# A nanobody against the leucine patch of an AlpA regulator

One leucine sits at the heart of this site, on a helix it shares with two aspartates, so a greasy surface lies right beside negative charge. It belongs to the target, an AlpA family transcriptional regulator from Alphaproteobacteria.

Target sequence: MATNIPLEHRLISKPQLMELLSWSESSIDRRLREDLDFPRPVRLGPHTVRWRLADVLDFIDSLPLAEEEWR

Starting nanobody: QVQLVESGGGLVQPGGSLRLSCAASGFTFSNHIMTWVRQAPGKGPEWIAVIVRNGATQRTDSTKGRFTISRDNAKNTLYLQMTSLKPEDTALYYCAKRNRYSSPLDDGYRGPGTQVTVSS

This is the structural model for those sequences.
């Protein structure tokens, strides 16, 4: 029987993050380096990181509409 | 004023299908992340699926492959297509507008729900 996991506790992989954002892996890696407000992953092991889905959804909600250019 | 109204629930036999609808008003539907949640008697709420504004989705593993979230922005309507229904799917199903806040207590923008009962 599967455990009921609330959305705010669900962890997603980098491929799932790429799908939700429609971004390449290199774009995610660049954003991690350059943007302190980009969601930080949690480390599950030496080679395994995950993102909290709720943090990713909050980030998506904060993104400006693509038709605007800002400085 | 945010309003969400679910419909499409009912009594169905195991193996059956239902499509739930969630009619939204009082906000710009197309700009928001939307979710489906269910709650069975005596259990806590269980998140089912989420859809973001570019159409990408994430689904709980326990219902993956049987339940599909979708949206029709022209009709301000969210859908949950359920197939191969099982008695364990018996629950109150409701939709929710996700708020950007991190607190679950700010999640007061949900509908009253529609009952799905799967029984032979």
């Amino acid at each position: 029987m599967a455990t009921n996991i609330p959305l705010e506790h669900r962890l997603i992989s980098k491929p799932q993050l790429m799908e939700l954002l429609s971004w390449s892996e290199s774009s995610i890696d660049r954003r991690l380096r350059e943007d302190l407000d980009f969601p930080r992953p949690v480390r599950l092991g030496p080679h395994t990181v995950r993102w909290r889905l709720a943090d990713v959804l909050d980030f998506i909600d904060s993104l400006p509409l693509a038709e605007e250019e800002w400085r | 004023q945010v309003q969400l109204v679910e419909s499409g629930g009912g009594l169905v036999q195991p193996g059956g299908s239902l499509r739930l609808s969630c009619a939204a008003s009082g906000f710009t539907f197309s700009n928001h992340i939307m979710t489906w949640v269910r709650q069975a008697p005596g259990k806590g709420p269980e998140w089912i699926a989420v859809i973001v504004r570019n159409g990408a989705t994430q689904r709980t593993d326990s219902t993956k492959g049987r339940f599909t979230i979708s949206r029709d922005n022209a009709k301000n309507t969210l859908y949950l297509q359920m197939t191969s229904l099982k008695p364990e799917d018996t629950a109150l199903y409701y939709c929710a507008k996700r708020n950007r806040y991190s607190s679950p207590l700010d999640d007061g923008y949900r509908g009253p729900g529609t009952q799905v009962t799967v029984s032979s």

Every structure and every effect on binding here comes from computation, and none is measured. Numbering is sequential along each chain, with no antibody scheme. Each design modifies the template, meaning the best design so far.

At the start, binder Ile33, Val50 and Arg98, from the loops CDR1, CDR2 and CDR3 respectively, converge on target Leu57. CDR2 also covers target Leu20.

## The CDR2 tip and the edge of CDR3

Problem: Is binding impaired by lysine in place of Arg53, with aspartate in place of Ser102?

Solution: No, predicted binding is roughly preserved. Arg53 hydrogen-bonds to the backbone of target Leu63 and leans on Leu65, while lysine finds the backbone of Ile60 instead, perhaps a fair exchange. Binder position 102 hardly participates. The template stays.

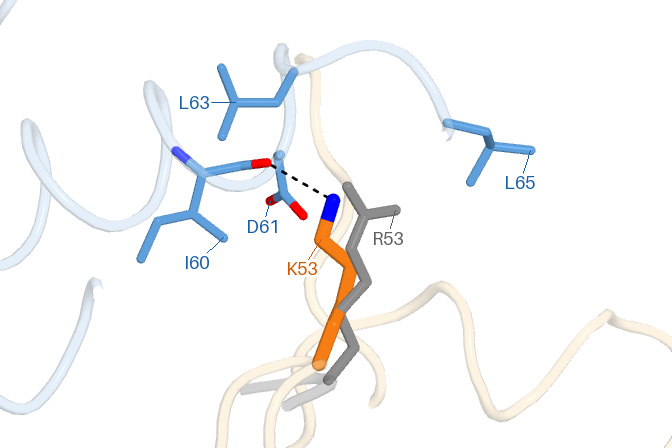
Lysine (orange) in place of Arg53 (gray), with target Ile60, Asp61, Leu63 and Leu65 in blue. The close-ups each come from a single predicted structure, whose polar contacts are dashed; some don't hold up in repeat predictions, and the text doesn't count them.

Problem: Does isoleucine in place of Ser102 impair binding?

Solution: No; modelled binding is left about intact. Serine only grazes target Asp58, and isoleucine finds no lasting partner, so its greasy bulk probably goes unused. It is not kept.

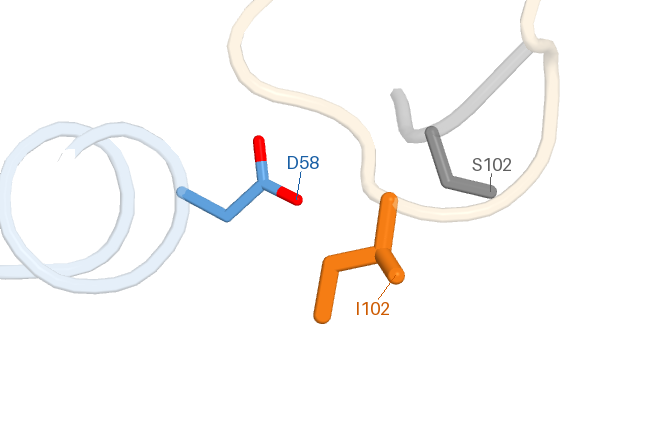
Isoleucine in place of Ser102 near target Asp58, with the old binder overlaid on the new pose.

Problem: How does binding fare with asparagine in place of Arg53 and proline in place of Thr57?

Solution: Predicted binding is impaired, and no reliable complex emerges. Thr57 only brushes target Glu19 and Leu20, but proline restricts the backbone and may distort CDR2. Its effect cannot be separated from the asparagine's.

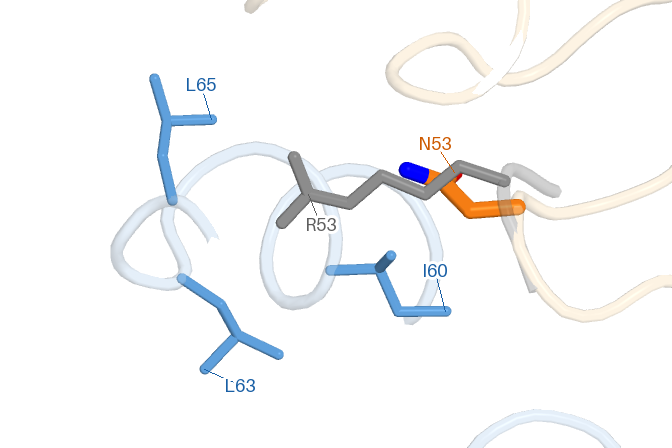
Asparagine in place of Arg53, with target Ile60, Leu63 and Leu65.

## CDR2 along the target's leucines

Problem: Is binding impaired by serine in place of Asn54 and lysine in place of Ala56?

Solution: Yes, it is predicted to weaken, and the binder's placement becomes uncertain. In the template, Asn54 hydrogen-bonds to target Ser22 and the Leu20 backbone, while binder Ala56 rests against that leucine. Serine may be too short, lysine too long, or both.

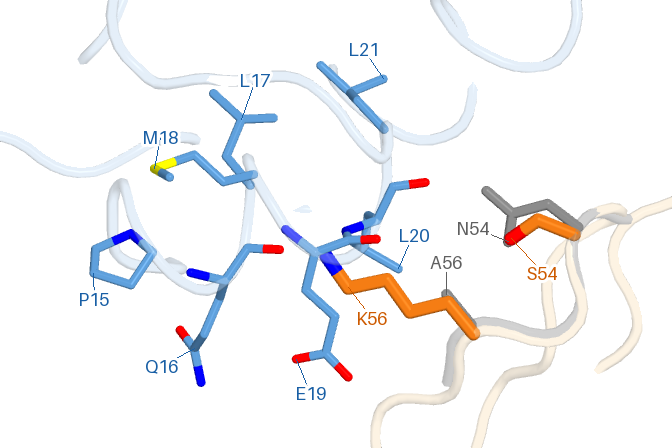
Serine in place of Asn54 and lysine in place of Ala56, overlaid on the earlier pose beside target Pro15 through Leu21.

Problem: Do tyrosine in place of Ala56 and arginine in place of Gln58 impair binding?

Solution: Yes, computed binding is impaired, with no dependable pose. Gln58 ordinarily hydrogen-bonds to target Gln16 and lies against Leu20 and Leu53. Two larger side chains could crowd this patch, and arginine brings like charge near target Arg10.

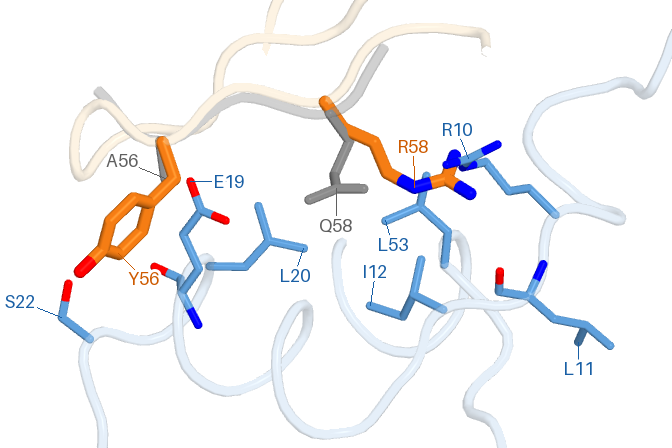
Tyrosine in place of Ala56 and arginine in place of Gln58, overlaid on the earlier pose near target Arg10, Leu20 and Leu53.

Problem: What is the outcome of alanine in place of Val50?

Solution: Weaker predicted binding, without a convincing complex. Valine presses on target Leu57, and removing two methyl groups probably leaves a gap in the hydrophobic centre of the interface.

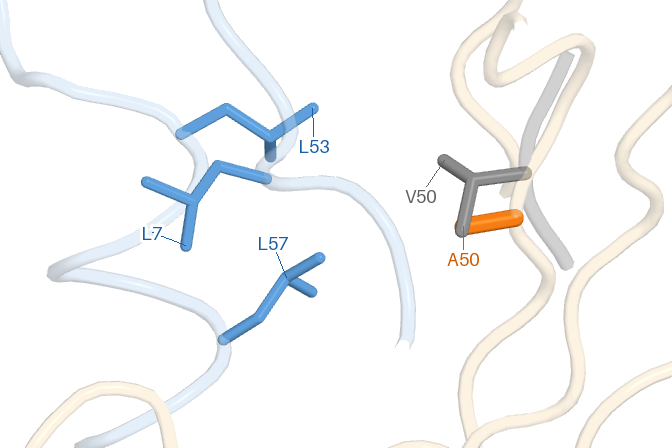
Alanine in place of Val50, with target Leu7, Leu53 and Leu57.

Problem: Is binding impaired by lysine in place of Ala56, this time with valine in place of Ser102?

Solution: Yes, the prediction is worse, and the pose is unresolved. Because position 102 tolerates other substitutions, suspicion falls on lysine, which puts a long, charged chain where a methyl group meets target Leu20.

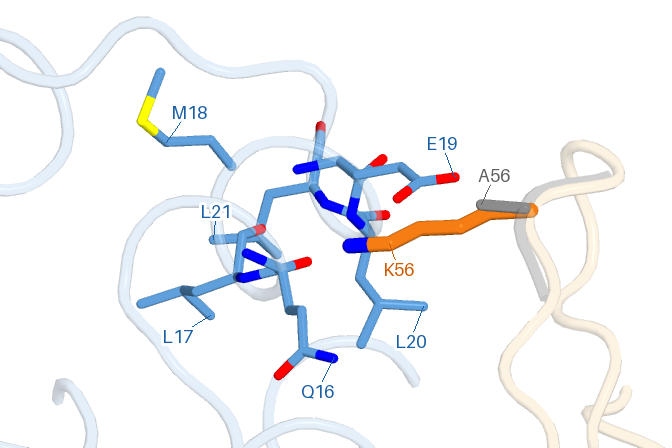
Lysine in place of Ala56, overlaid on the earlier pose beside target Gln16 through Leu21.

Problem: Does glutamine in place of Arg53 impair binding?

Solution: No, it improves predicted binding, and this design becomes the template. Glutamine gives up arginine's contacts with target Leu63 and Leu65 and merely skims Ile60. The binder shifts: its framework Trp47 leaves target Arg10 for Glu8 and Leu57, and its Gln58 hydrogen-bonds to that arginine. The benefit may come from this resettling, since glutamine itself touches so little.

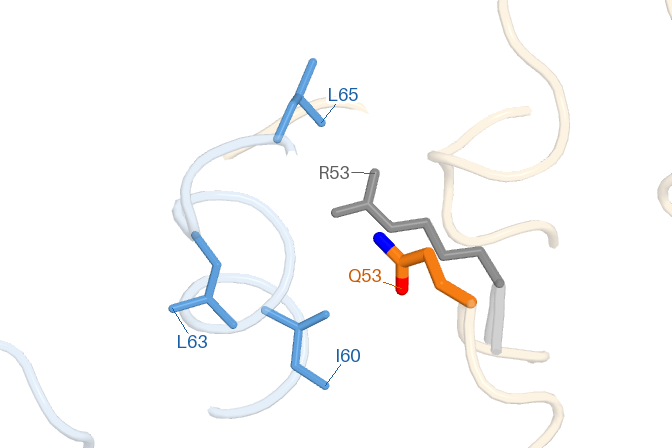
Glutamine in place of Arg53, with target Ile60, Leu63 and Leu65.

## CDR3 and the flank of CDR2

Problem: How does binding respond to glutamate in place of Arg98 and aspartate in place of Arg100?

Solution: Predicted binding falls sharply, leaving no trustworthy pose. The template's Arg98 forms salt bridges with target Asp58 and Asp61, and its Arg100 lies against target Asp61 and Ser62. Reversing both charges likely makes acids repel acids.

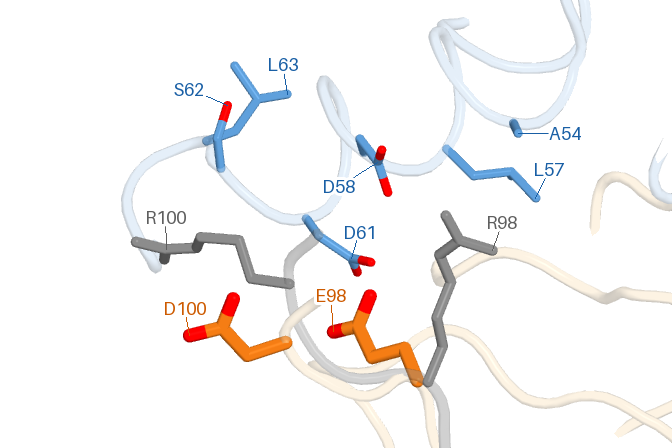
Glutamate in place of Arg98 and aspartate in place of Arg100, overlaid on the earlier pose near target Asp58, Asp61 and Ser62.

Problem: Is binding impaired by arginine in place of Ala56 and histidine in place of Tyr101?

Solution: Yes, modelled binding is impaired. Arginine still touches target Leu20 and adds a hydrogen bond to Ser22, while histidine, like tyrosine, scarcely reaches target Asp58. However, the binder moves and CDR1 loses contact with target Ile60 and Leu65. Accommodating arginine may cost more than its hydrogen bond returns.

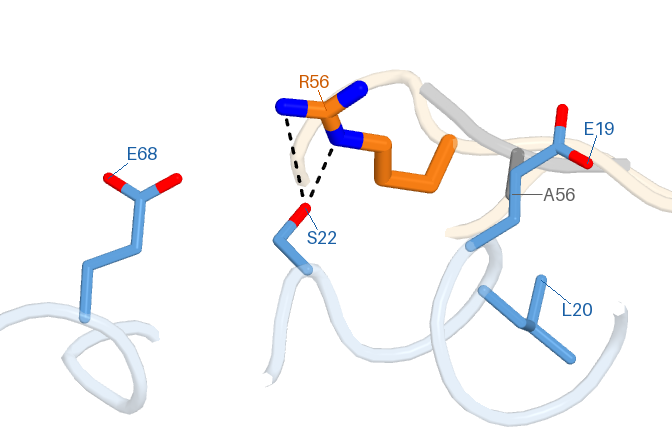
Arginine in place of Ala56, with target Glu19, Leu20, Ser22 and Glu68.

Problem: Do leucine in place of Gln58 and glycine in place of Tyr101 impair binding?

Solution: No; expected binding is about the same. Leucine forfeits the hydrogen bond to target Arg10 but nestles against Gln16, Leu20 and Leu53, so hydrophobic packing may compensate. The binder's Tyr101 has little contact to lose. Neither substitution carries forward.

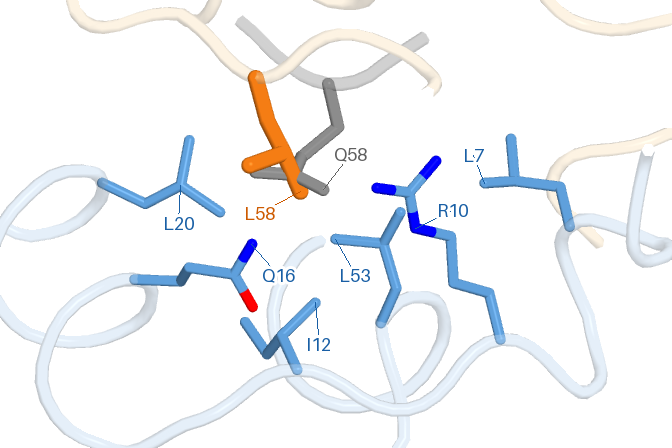
Leucine in place of Gln58, with target Arg10, Gln16, Leu20 and Leu53.

## CDR1 and the CDR2 turn

Problem: What is the outcome of proline in place of Asn31?

Solution: Impaired binding, by prediction. Asparagine rests on target Leu65, which proline hardly reaches. The pose changes, and binder Arg98 loses its hydrogen bond to the backbone of target Ala54, suggesting that a stiffer CDR1 has effects across the interface.

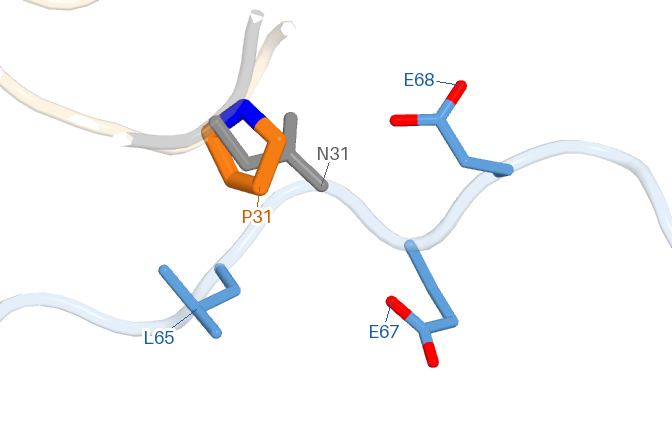
Proline in place of Asn31, with target Leu65, Glu67 and Glu68.

Problem: Is binding impaired by aspartate in place of Asn54?

Solution: Yes, predicted binding is severely impaired. The hydrogen bonds to target Ser22 and the Leu20 backbone vanish, and binder Val52 also lets go of that leucine. Aspartate has nearly asparagine's shape, but its charged side chain cannot donate a hydrogen bond to a backbone carbonyl. That is the likely problem, perhaps compounded by repulsion from target Glu19.

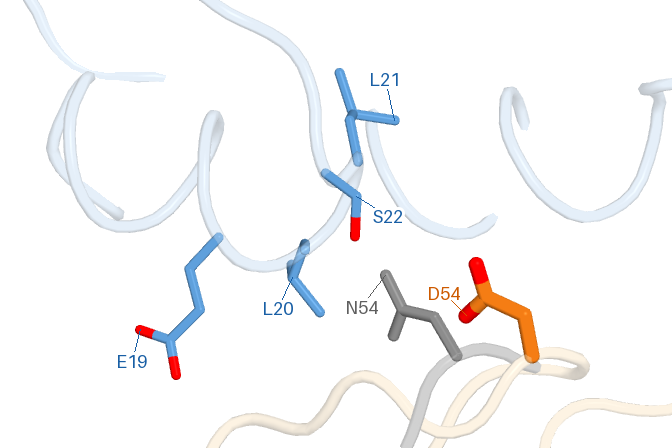
Aspartate in place of Asn54, with target Glu19, Leu20, Leu21 and Ser22.

Problem: Do phenylalanine in place of Val52 and glutamate in place of Gln53 impair binding?

Solution: Yes, computed binding is far worse, with no credible arrangement of the chains. Val52 fits against target Leu20, where an aromatic ring may be too large. Gln53 makes little contact, but glutamate adds negative charge near an acidic helix. Either could be responsible.

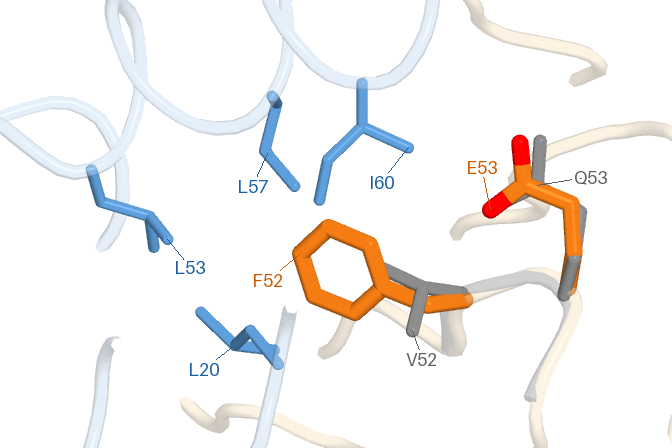
Phenylalanine in place of Val52 and glutamate in place of Gln53, overlaid on the earlier pose near target Leu20, Leu53, Leu57 and Ile60.

## Facing the target's acidic helix

Problem: How does binding fare with glutamine in place of Asn99 and histidine in place of Arg100?

Solution: Predicted binding improves, and both substitutions enter the template. Position 99 stays marginal, and histidine trades arginine's contacts with target Asp61 and Ser62 for a faint touch on Asp58. Those contacts do not explain the gain. It may reflect the altered pose, which brings binder Ile33 onto target Asp61 and binder Tyr101 onto target Ala54.

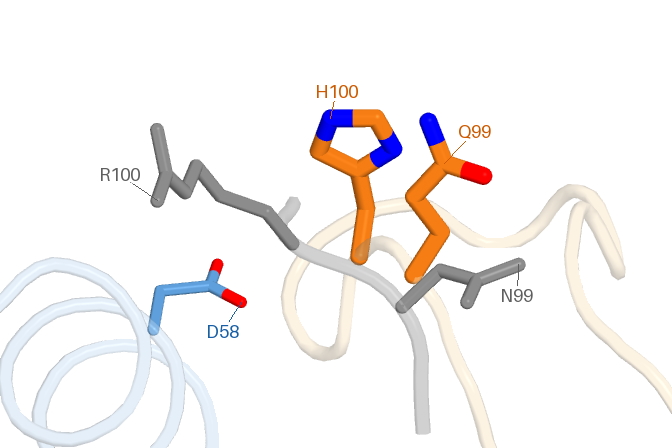
Glutamine in place of Asn99 and histidine in place of Arg100 near target Asp58, with the old binder overlaid on the new pose.

Problem: Is binding impaired by tyrosine in place of Arg98 and asparagine in place of Gln99?

Solution: Not at all; it is predicted to be enhanced, and this design becomes the template. In the preceding pose, Arg98 has lost its salt bridges and only grazes target Asp61. Tyrosine spreads across target Leu57, Asp58 and Asp61 and hydrogen-bonds to Asp58. Binder His100 gains a hydrogen bond to target Asp61, while binder Tyr101 loses contacts. A ring tipped with a hydroxyl plausibly suits this partly greasy, partly acidic surface, though the restored Asn99 may also contribute.

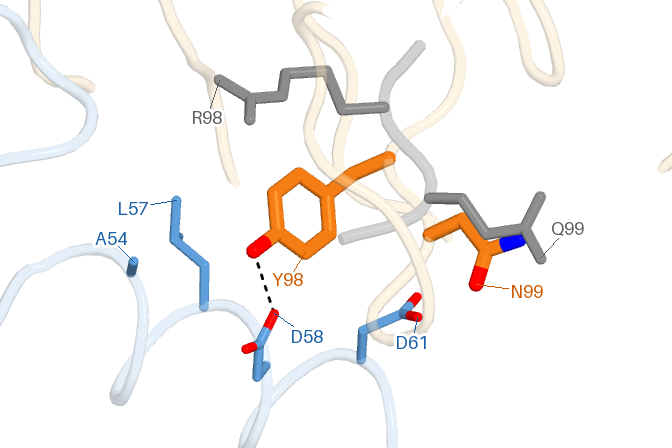
Tyrosine in place of Arg98 and asparagine in place of Gln99, with target Ala54, Leu57, Asp58 and Asp61.

Problem: Do methionine in place of Ile33 and histidine in place of Leu105 impair binding?

Solution: Yes, modelled binding is impaired. Methionine keeps isoleucine's partners, target Leu57, Ile60 and Asp61, and binder position 105 remains peripheral, so the local contacts offer little explanation. The binder does shift, gaining contact with target Ile5 while its Val52 leaves target Leu20, possibly a poor trade.

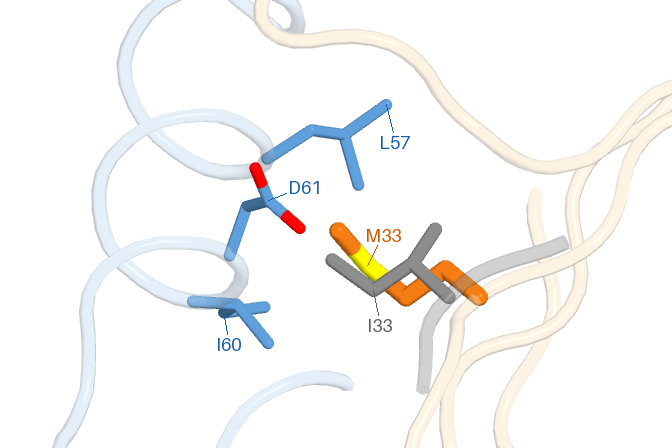
Methionine in place of Ile33, with target Leu57, Ile60 and Asp61.

Problem: What is the outcome of glycine in place of Gln58 and asparagine in place of Tyr98?

Solution: Greatly impaired binding in the prediction. Glycine loses glutamine's hold on target Arg10 and Leu53, and asparagine fails to cover the helix as tyrosine does. Binder Asn54 also loses its hydrogen bonds as the pose changes. Shrinking both side chains probably removes support from both sides of the site.

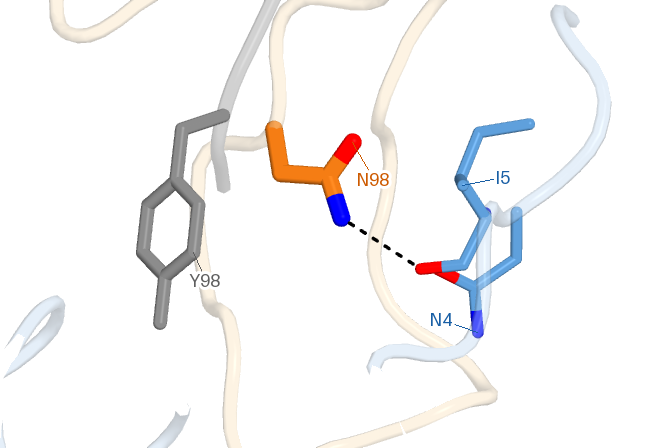
Asparagine in place of Tyr98 near target Asn4 and Ile5, with the old binder overlaid on the new pose.

## The whole interface

The best design carries glutamine in place of Arg53, tyrosine in place of Arg98 and histidine in place of Arg100. Its predicted binding is far better than the starting nanobody's, with moderate confidence in the modelled interface.

Final sequence: QVQLVESGGGLVQPGGSLRLSCAASGFTFSNHIMTWVRQAPGKGPEWIAVIVQNGATQRTDSTKGRFTISRDNAKNTLYLQMTSLKPEDTALYYCAKYNHYSSPLDDGYRGPGTQVTVSS

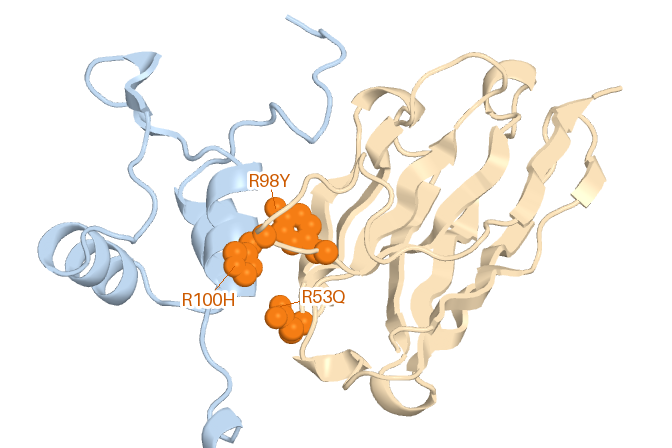
The final complex, with the target pale blue, the binder pale orange and side chains that differ from the start as orange spheres.

## What this target wants

The predictions favor hydrophobic cover for target Leu57, supplied by binder Ile33, Trp47 and Val50. Around target Leu20, they favor compact binder residues, Val52 and Ala56, and a hydrogen-bond donor at Asn54. Binder position 58 appears to need enough length to reach target Leu53, as glutamine and leucine do.

Along the acidic helix, the preferred binder combination is Gln53, Tyr98 and His100, with the latter two providing rings that both pack and hydrogen-bond. Salt bridges to this helix appear optional, and binder position 102 seems tolerant.

The predictions argue against shrinking Val50, placing proline at 31 or putting aspartate at 54. Less directly, paired substitutions warn against bulk at binder positions 52 and 56, short side chains at 58 and 98, and acids facing the target's Asp58 and Asp61.